Nanobody design against a TetR family transcriptional regulator

An aspartate stands out on one helix of this Myxococcota TetR family regulator, where the starting nanobody gathers backbone hydrogen bonds around it. Nearby, arginines and acidic residues border a patch of small hydrophobic side chains.

Target sequence: MYEHFGGKEGLYAVVVDREMDYVVRRIAEAIGSGTPRERVEHASLAFLTYVRDHPDGFAVLSQDSPVTSTHGRMSSLLNDLAERVGHVFVEALREAGYDTKAAPIYAHALVGMVTFVGKWWTDARSPRIEEVAKHMSALAWMGLRHLPKQPKLGSGRA

Starting nanobody: QVQLAETGGGLVQPGGARTLSCAASESVYNIYFMGWYRQAPGKPRELVAEIGRYGSAIYGDSLKGRFTISRDNAANTVNLQMNNLAPEDTALYYCNAKTLRALGVEQYWGQGTQVTVSS

The two are predicted to dock like this:
Amino acid sequence: MYEHFGGKEGLYAVVVDREMDYVVRRIAEAIGSGTPRERVEHASLAFLTYVRDHPDGFAVLSQDSPVTSTHGRMSSLLNDLAERVGHVFVEALREAGYDTKAAPIYAHALVGMVTFVGKWWTDARSPRIEEVAKHMSALAWMGLRHLPKQPKLGSGRA
Amino acid sequence: QVQLAETGGGLVQPGGARTLSCAASESVYNIYFMGWYRQAPGKPRELVAEIGRYGSAIYGDSLKGRFTISRDNAANTVNLQMNNLAPEDTALYYCNAKTLRALGVEQYWGQGTQVTVSS
Repeated sequence: MYEHFGGKEGLYAVVVDREMDYVVRRIAEAIGSGTPRERVEHASLAFLTYVRDHPDGFAVLSQDSPVTSTHGRMSSLLNDLAERVGHVFVEALREAGYDTKAAPIYAHALVGMVTFVGKWWTDARSPRIEEVAKHMSALAWMGLRHLPKQPKLGSGRA
Repeated sequence: QVQLAETGGGLVQPGGARTLSCAASESVYNIYFMGWYRQAPGKPRELVAEIGRYGSAIYGDSLKGRFTISRDNAANTVNLQMNNLAPEDTALYYCNAKTLRALGVEQYWGQGTQVTVSS
């Protein structure tokens, strides 16, 4: 096996590519229908289901030392996911009367949150991923629903 | 909007080979899965092969390793190599693309190219 792929690094790249396509396929299936809120919830659950059902694949994707040929692929996967989530947020922000230019910020926040929680869950193994997805989706949605249209830093006295 | 153009169909003898090609009108950056489906007269459309953005492929159950899908990202094409063709492979072959756009998954279909396997 290793000799046919240029050693361990070549085999690693093949596995990474296969896991990337698998994850994207699972998420695409999960967001095929529903309201913008429901699609965010479905995407979160789909990713956590991947973490639960494919822990070795997730470990490969989440490692910090990919081979050179696949180093940008992990970054490409996260950017691709954030862009896709960003399109969902554009619609939601428009319907709520918000500036849609913030969509990439919220998309990256959601992807980062789910990814980091997924890494934590691989060690903790509890609660069930459905419960984790429920709380994460609730946190994200409650935050988004109560966003001021123009968030400000360093609040003064009201 | 993705537009898909199939080429390579036609008449072929049993045991023969044929390559189908599908050209896409958009950058593959917005197309995460491309593939081939087929539909024989009186039968439902079925998956033949699908290749992901990162190059992994899946195949329909009935193909027994005779078909190989590949992606040429520079040309924005997806190719289906079909070997050892049999009359049962006679069908209209459709190119399919799946993108993630504003409101979820969107699918696009080509017009189809006929492959006819005749003795």

Residues are numbered sequentially along each chain, not by an antibody scheme. The aspartate is Asp21, and the nanobody meets it with CDR2. CDR1 lies against the target's Val24 and Arg25, while CDR3 reaches Ala28, Arg39, Arg84 and Glu91. All structures here are predicted, and every verdict on binding is computed from them rather than measured. Each candidate mutates the nanobody and is compared with the baseline, the best design up to that point.

Candidate 1. R53K/L100W changes CDR2 and CDR3. Arg53 makes a backbone hydrogen bond to the target's Asp21 but sits near the like-charged Arg84, while Leu100 rests on Ala28 and Arg84. The pair is predicted to improve binding and becomes the baseline. Lys53 forms a salt bridge with Asp80, and Trp100 extends onto Ile27, Ile31 and Leu81. The nanobody's Asn30 and Tyr54 gain hydrogen bonds to Arg84 and Asp80, respectively. Better charge pairing and wider hydrophobic contact may both contribute.

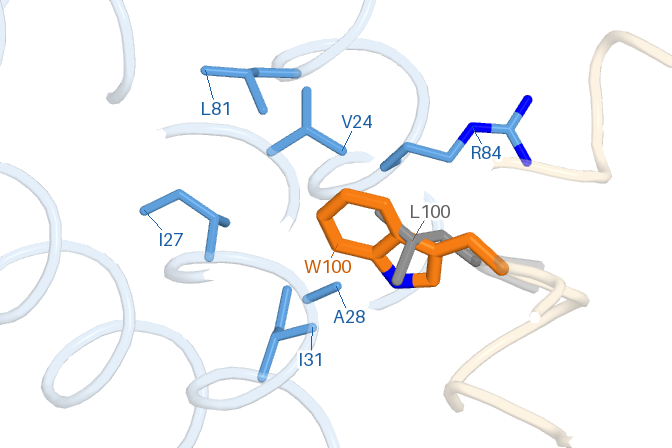
L100W beside Ile27, Ala28, Ile31, Leu81 and Arg84, with the old side chain gray, the new one orange and target residues blue. Only one of the repeated predictions is pictured each time, with dashes for its possible hydrogen bonds; a bond that most other predictions lack is treated as absent in the text.

Candidate 2. In Y54F/S56Y/A102L, the replaced Tyr54 lies across the target's Asp17, Met20, Asp21 and Val24 and hydrogen bonds to Asp80. Ser56 hydrogen bonds to Asp21, and Ala102 only grazes His87. Computed binding goes down, so the baseline stands. The nanobody shifts, bringing Leu102 against Phe89 and Ala92 and breaking the salt bridge from Lys53. Phe54 lacks the hydroxyl for Asp80, and Tyr56 loses the serine's side-chain bond to Asp21. The new packing apparently fails to repay these polar losses.

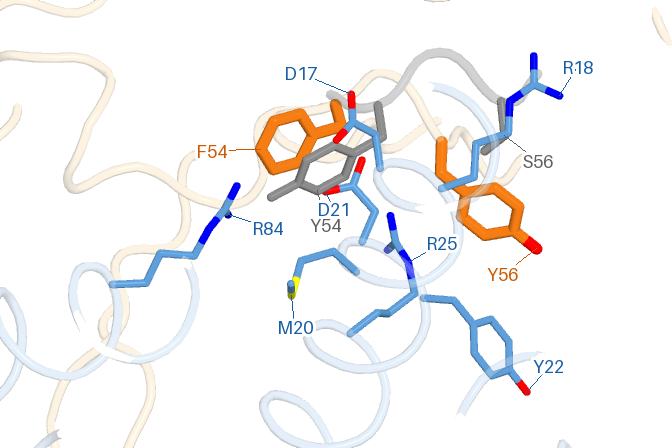
Y54F/S56Y with target residues including Asp17, Asp21, Arg25 and Arg84.

Candidate 3. K53R/W100I replaces the lysine paired with the target's Asp80 and the tryptophan covering the patch around Ala28. This is predicted to impair binding and is dropped. Arg53 still reaches Asp80 but also approaches Arg84, while Ile100 retains only Ala28 and Ile31. The nanobody's Asn30 loses its bond to Arg84. Either charge repulsion or reduced packing could be responsible.

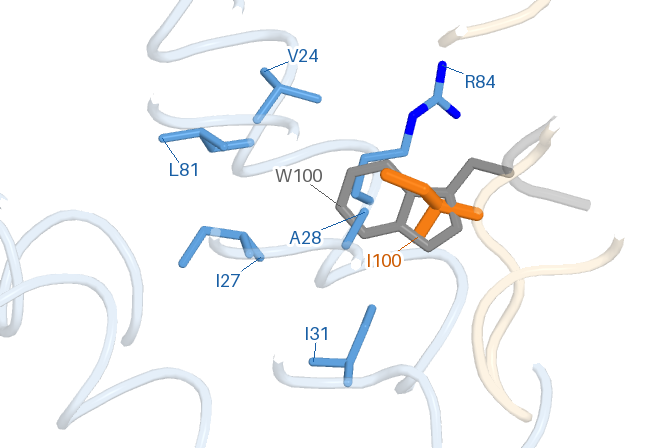
W100I near the target's Ile27, Ala28, Ile31, Leu81 and Arg84.

Candidate 4. F33Y/Y54W enlarges two aromatic residues: Phe33 in CDR1, which touches the target's Asp21, Val24 and Arg25, and Tyr54, which spans Asp17 to Val24. Computed binding falls sharply, and the baseline is kept. No reliable bound arrangement emerges, so there are no new contacts to inspect. The added hydroxyl or the larger ring may crowd the helix.

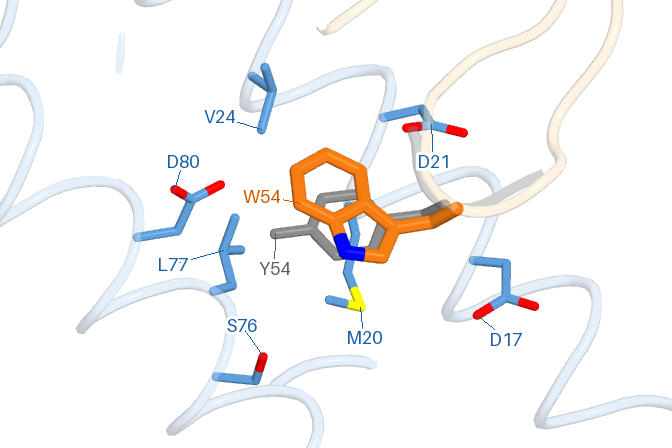
Y54W laid onto the earlier design's pose, near the target's Asp17, Met20, Asp21 and Asp80.

Candidate 5. Y32R/Y54I removes two tyrosines that hydrogen bond to the target's Asp80. Tyr32, in CDR1, also bonds to Arg84 and leans on Val24. The mutations are predicted to impair binding severely and are discarded. The complex cannot be modelled with confidence. Arg32 would bring positive charge toward Arg84, and Ile54 offers neither a flat ring nor a polar tip, so both are plausible causes.

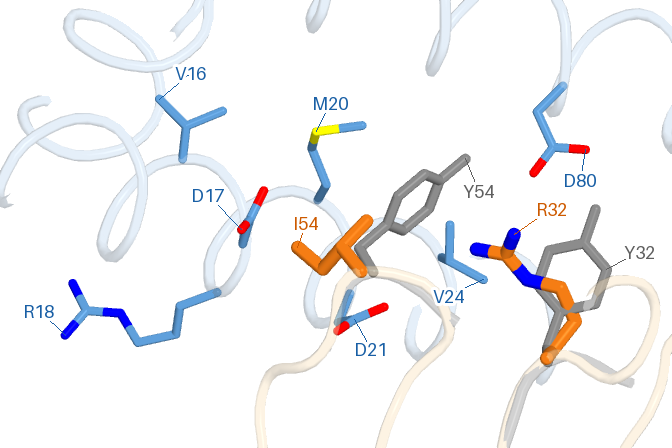
Y32R/Y54I laid onto the earlier design's pose, with the target's Asp17, Asp21, Val24 and Asp80.

Candidate 6. Y54N alone puts a short amide in place of the ring that covers the target's Met20 and Asp21 and bonds to Asp80. Computed binding drops steeply, leaving the baseline unchanged. The nanobody has no dependable placement, and this time position 54 is the only change. Asparagine can form hydrogen bonds, but it is probably too short to cover the helix and reach Asp80.

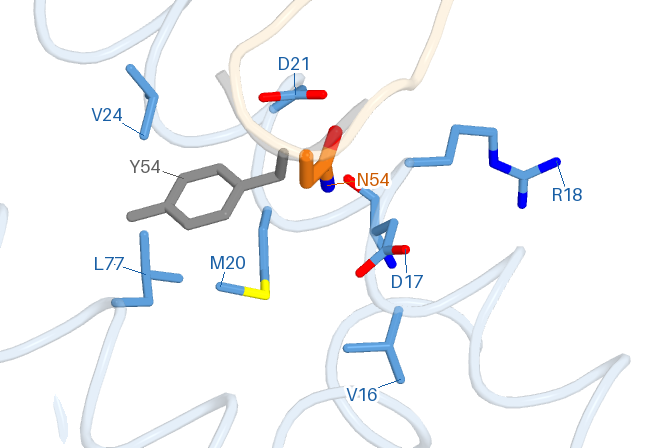
Y54N laid onto the earlier design's pose, beside the target's Asp17, Met20, Asp21 and Val24.

Candidate 7. Y29I replaces a CDR1 tyrosine that hydrogen bonds to the target's Glu83 and lies against both it and Arg84. Predicted binding is essentially unchanged, and the baseline keeps Tyr29. Ile29 merely brushes Arg84. The lost bond seems to be worth little, perhaps because water can satisfy the glutamate just as well.

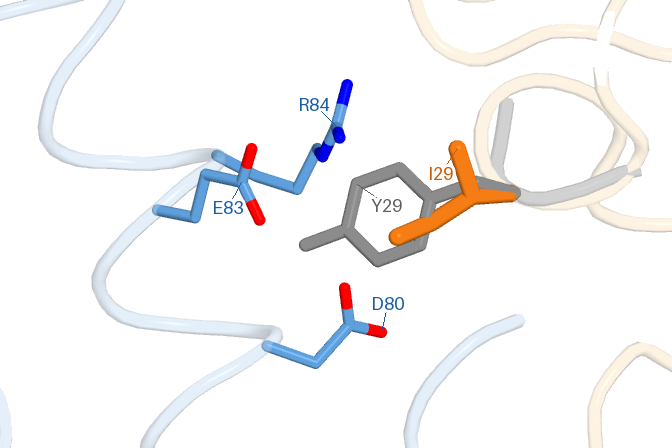
Y29I next to the target's Asp80, Glu83 and Arg84.

Candidate 8. Y32K/F33D puts charges in place of neighboring CDR1 rings. Tyr32 links the target's Asp80 and Arg84, and Phe33 sits on Asp21, Val24 and Arg25. Computed binding goes down heavily, and neither mutation is kept. The bound position is too uncertain to read. Both rings would be lost from Val24, and the new charges could meet their like, Lys32 near Arg84 and Asp33 near Asp21.

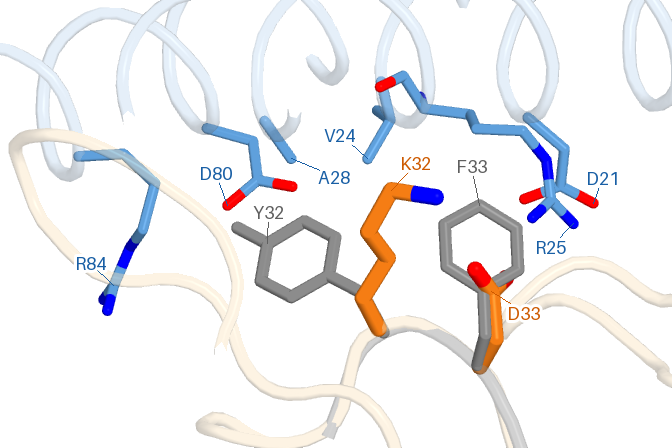
Y32K/F33D laid onto the earlier design's pose, with the target's Asp21, Val24, Arg25, Asp80 and Arg84.

Candidate 9. W100L/R101P/G104R reworks CDR3. Trp100 contacts the target's Ile27, Ala28, Ile31, Leu81 and Arg84, whereas Arg101 and Gly104 have no consistent partners. The combination is predicted to improve binding greatly and becomes the baseline. Leu100 covers less, resting on Ala28, and Pro101 stays clear of the target. Arg104 forms a salt bridge with Glu91 and lies against Arg39 despite their shared charge. The nanobody's Ala102 and Leu103 gain packing on Val88 and Arg39, respectively, while Tyr29, Asn30 and Tyr54 each give up a hydrogen bond. Proline may stiffen the loop in a shape that fits better, but no single mutation can be credited.

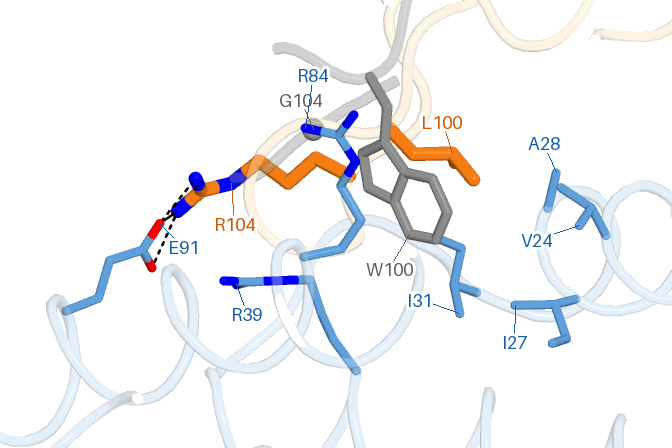
W100L/G104R with the target's Ala28, Ile31, Arg39, Arg84 and Glu91.

Candidate 10. F33V/S56P shrinks the residue lying on the target's Val24 and Arg25 and replaces the serine that touches Arg18 and bonds to Asp21. Computed binding plunges, so the baseline holds. No trustworthy complex is obtained. Proline has neither a backbone NH nor a hydroxyl to offer Asp21, and valine may leave a gap over Val24.

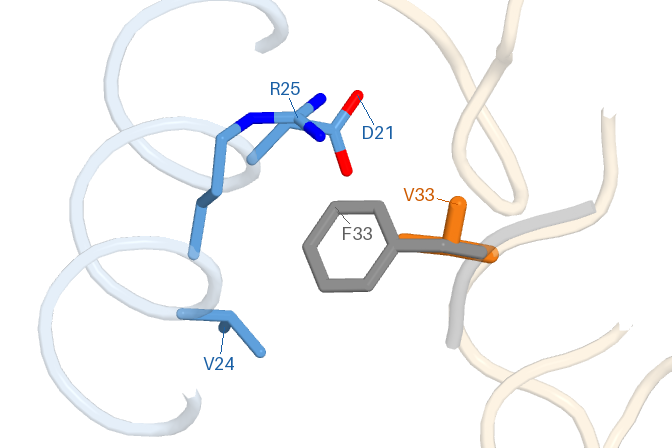
F33V laid onto the earlier design's pose, facing the target's Asp21, Val24 and Arg25.

Candidate 11. Y32R/K53M/L103Y alters every CDR. Tyr32 and Lys53 both engage the target's Asp80, and Leu103 nestles among Arg39, Val40, Arg84, Val85 and Val88. A large loss of binding is predicted, and the candidate is set aside. Its placement is unresolved, so the reasons are tentative. Met53 cannot make a salt bridge, Arg32 may repel Arg84, and Tyr103 may be too bulky for the leucine's pocket.

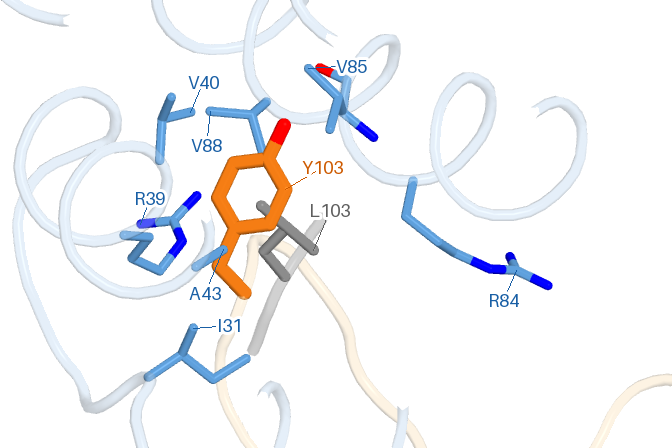
L103Y laid onto the earlier design's pose, among the target's Arg39, Val40, Val85 and Val88.

Candidate 12. Y32Q substitutes a neutral amide for the tyrosine that contacts the target's Val24 and bonds to Asp80 and Arg84. Computed binding goes up, making this the baseline. Gln32 keeps the Val24 contact and the Arg84 bond but releases Asp80, which again hydrogen bonds to the nanobody's Tyr54. A slimmer side chain may ease crowding around Asp80 without adding the positive charge of the arginine and lysine tried here earlier.

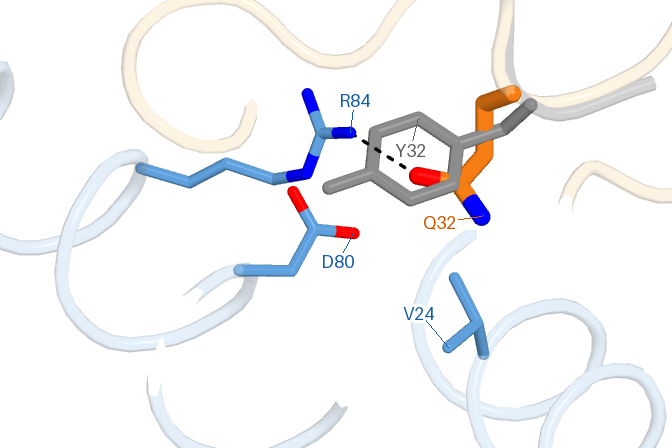
Y32Q with the target's Val24, Asp80 and Arg84.

Candidate 13. Y54I is now tested alone. In this baseline, Tyr54 lies on the target's Asp17, Met20, Asp21 and Leu77 and bonds to Asp80. The mutation is predicted to impair binding drastically and is not adopted. Again no credible pose is found. Together with the asparagine result, this suggests that neither hydrophobicity nor polarity is enough without the tyrosine's shape and reach.

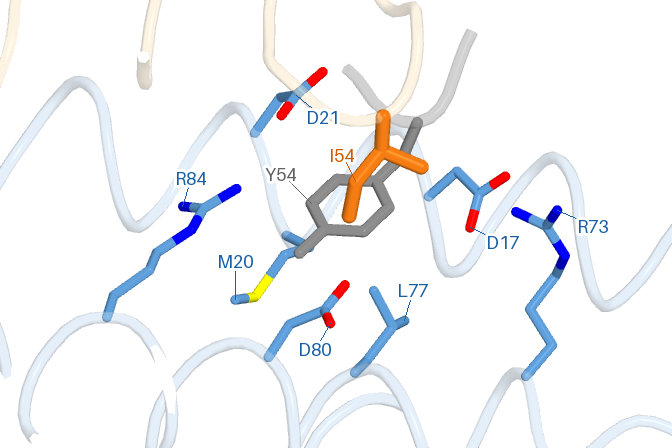
Y54I near the target's Asp17, Met20, Asp21, Leu77 and Asp80.

Candidate 14. Y54R/R104Q replaces the same tyrosine, between the target's Asp21 and Asp80, along with the arginine paired with Glu91. Computed binding goes far down, and the baseline remains. Arg54 forms salt bridges with both aspartates but leaves Leu77, and the nanobody's Lys53 and Ser56 each lose a hydrogen bond to Asp21. Gln104 bonds to Arg39 and lets go of Glu91. The new charge pairs may come at the expense of CDR2's fit around Asp21, though position 104 could also contribute.

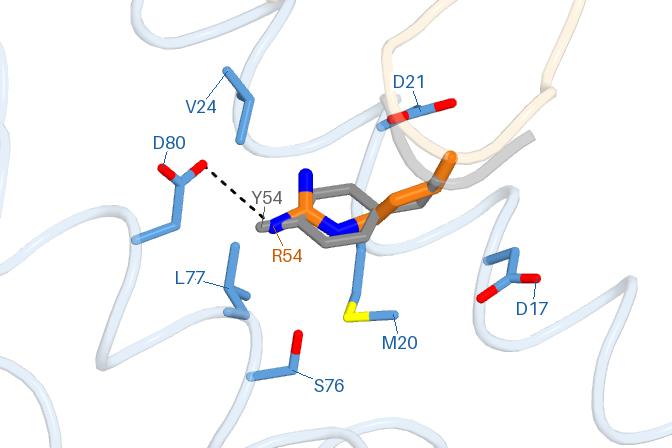
Y54R with the target's Asp17, Met20, Asp21, Leu77 and Asp80.

Candidate 15. S56Y/A102L enlarges two small residues. Ser56 bonds to the target's Asp21, while Ala102 touches His87 and Val88 and makes a backbone bond to Arg39. The pair is predicted to impair binding and is left behind. Leu102 finds no new partners, Tyr56 loses the side-chain bond to Asp21, and the nanobody's Tyr54 parts from Leu77 and Asp80. These losses point toward position 56, although the two mutations are never tested apart.

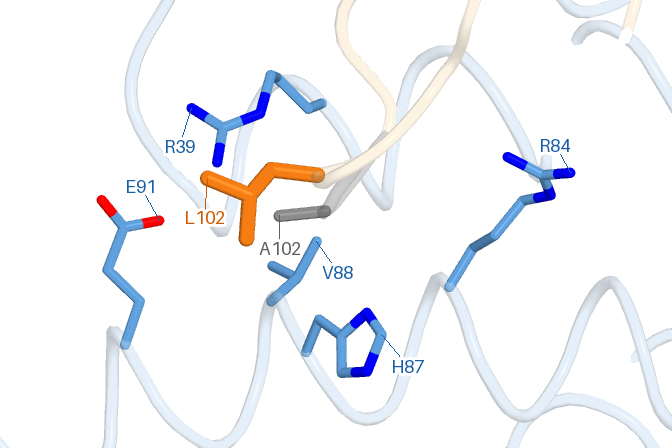
A102L beside the target's Arg39, His87, Val88 and Glu91.

Candidate 16. R104M removes the charge from the CDR3 residue that pairs with the target's Glu91 and lies against Arg39. Computed binding stays about level, and the baseline retains Arg104. Met104 still rests on Arg39, losing both the salt bridge and the like-charge contact, which may roughly cancel. The salt bridge alone is therefore unlikely to explain the gain in candidate 9, and its loss is unlikely to explain the drop in candidate 14.

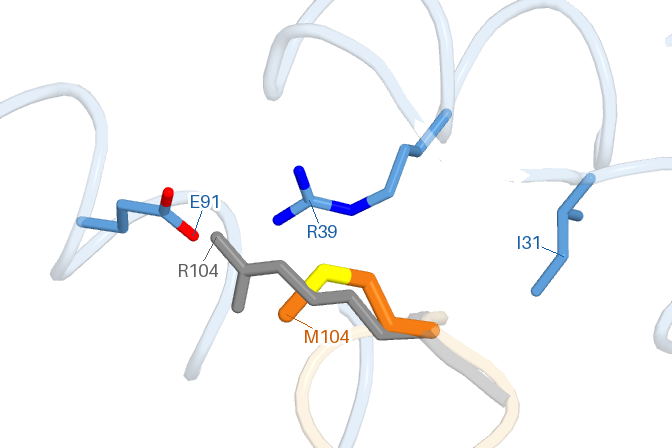
R104M near the target's Ile31, Arg39 and Glu91.

The best design overall is candidate 12, which carries Y32Q/R53K/R101P/G104R relative to the start, with position 100 back at leucine. Its interface is modelled confidently, and its predicted binding is far better than that of the starting nanobody.

Final nanobody: QVQLAETGGGLVQPGGARTLSCAASESVYNIQFMGWYRQAPGKPRELVAEIGKYGSAIYGDSLKGRFTISRDNAANTVNLQMNNLAPEDTALYYCNAKTLPALRVEQYWGQGTQVTVSS

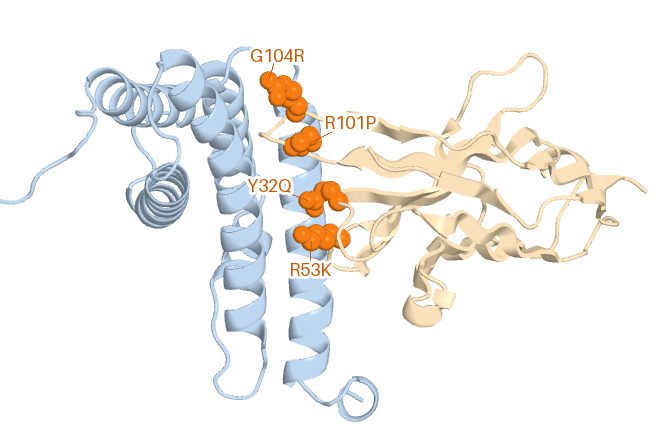
The final complex, with the target pale blue, the nanobody pale orange and side chains that differ from the start as orange spheres.

The predictions favor a binder that surrounds the target's Asp21 with backbone hydrogen bonds from positions 53 to 56. Tyr54 is the best-supported requirement, laying a ring on the helix and offering a hydroxyl to Asp80. Every candidate that replaces it loses computed binding, including those with asparagine or isoleucine as the only change. Lys53 paired with Asp80 and a small, polar Ser56 are also favored, although their mutations always come with others.

Near the target's Val24, Arg25 and Arg84, the models favor a neutral hydrogen-bonding Gln32 and an aromatic Phe33, with the untested Glu50 pairing with Arg25. In CDR3 they favor Leu100, Ala102, Leu103 and Val105 across the surface running from Ala28 to Val88, with Pro101 possibly setting the loop's shape. Positions 29 and 104 appear more forgiving, accepting isoleucine and methionine, respectively. The changes to avoid are any replacement of Tyr54 and, on the weaker evidence of combined mutations, positive charge at 32, loss of Phe33, and a ring at 56 or 103.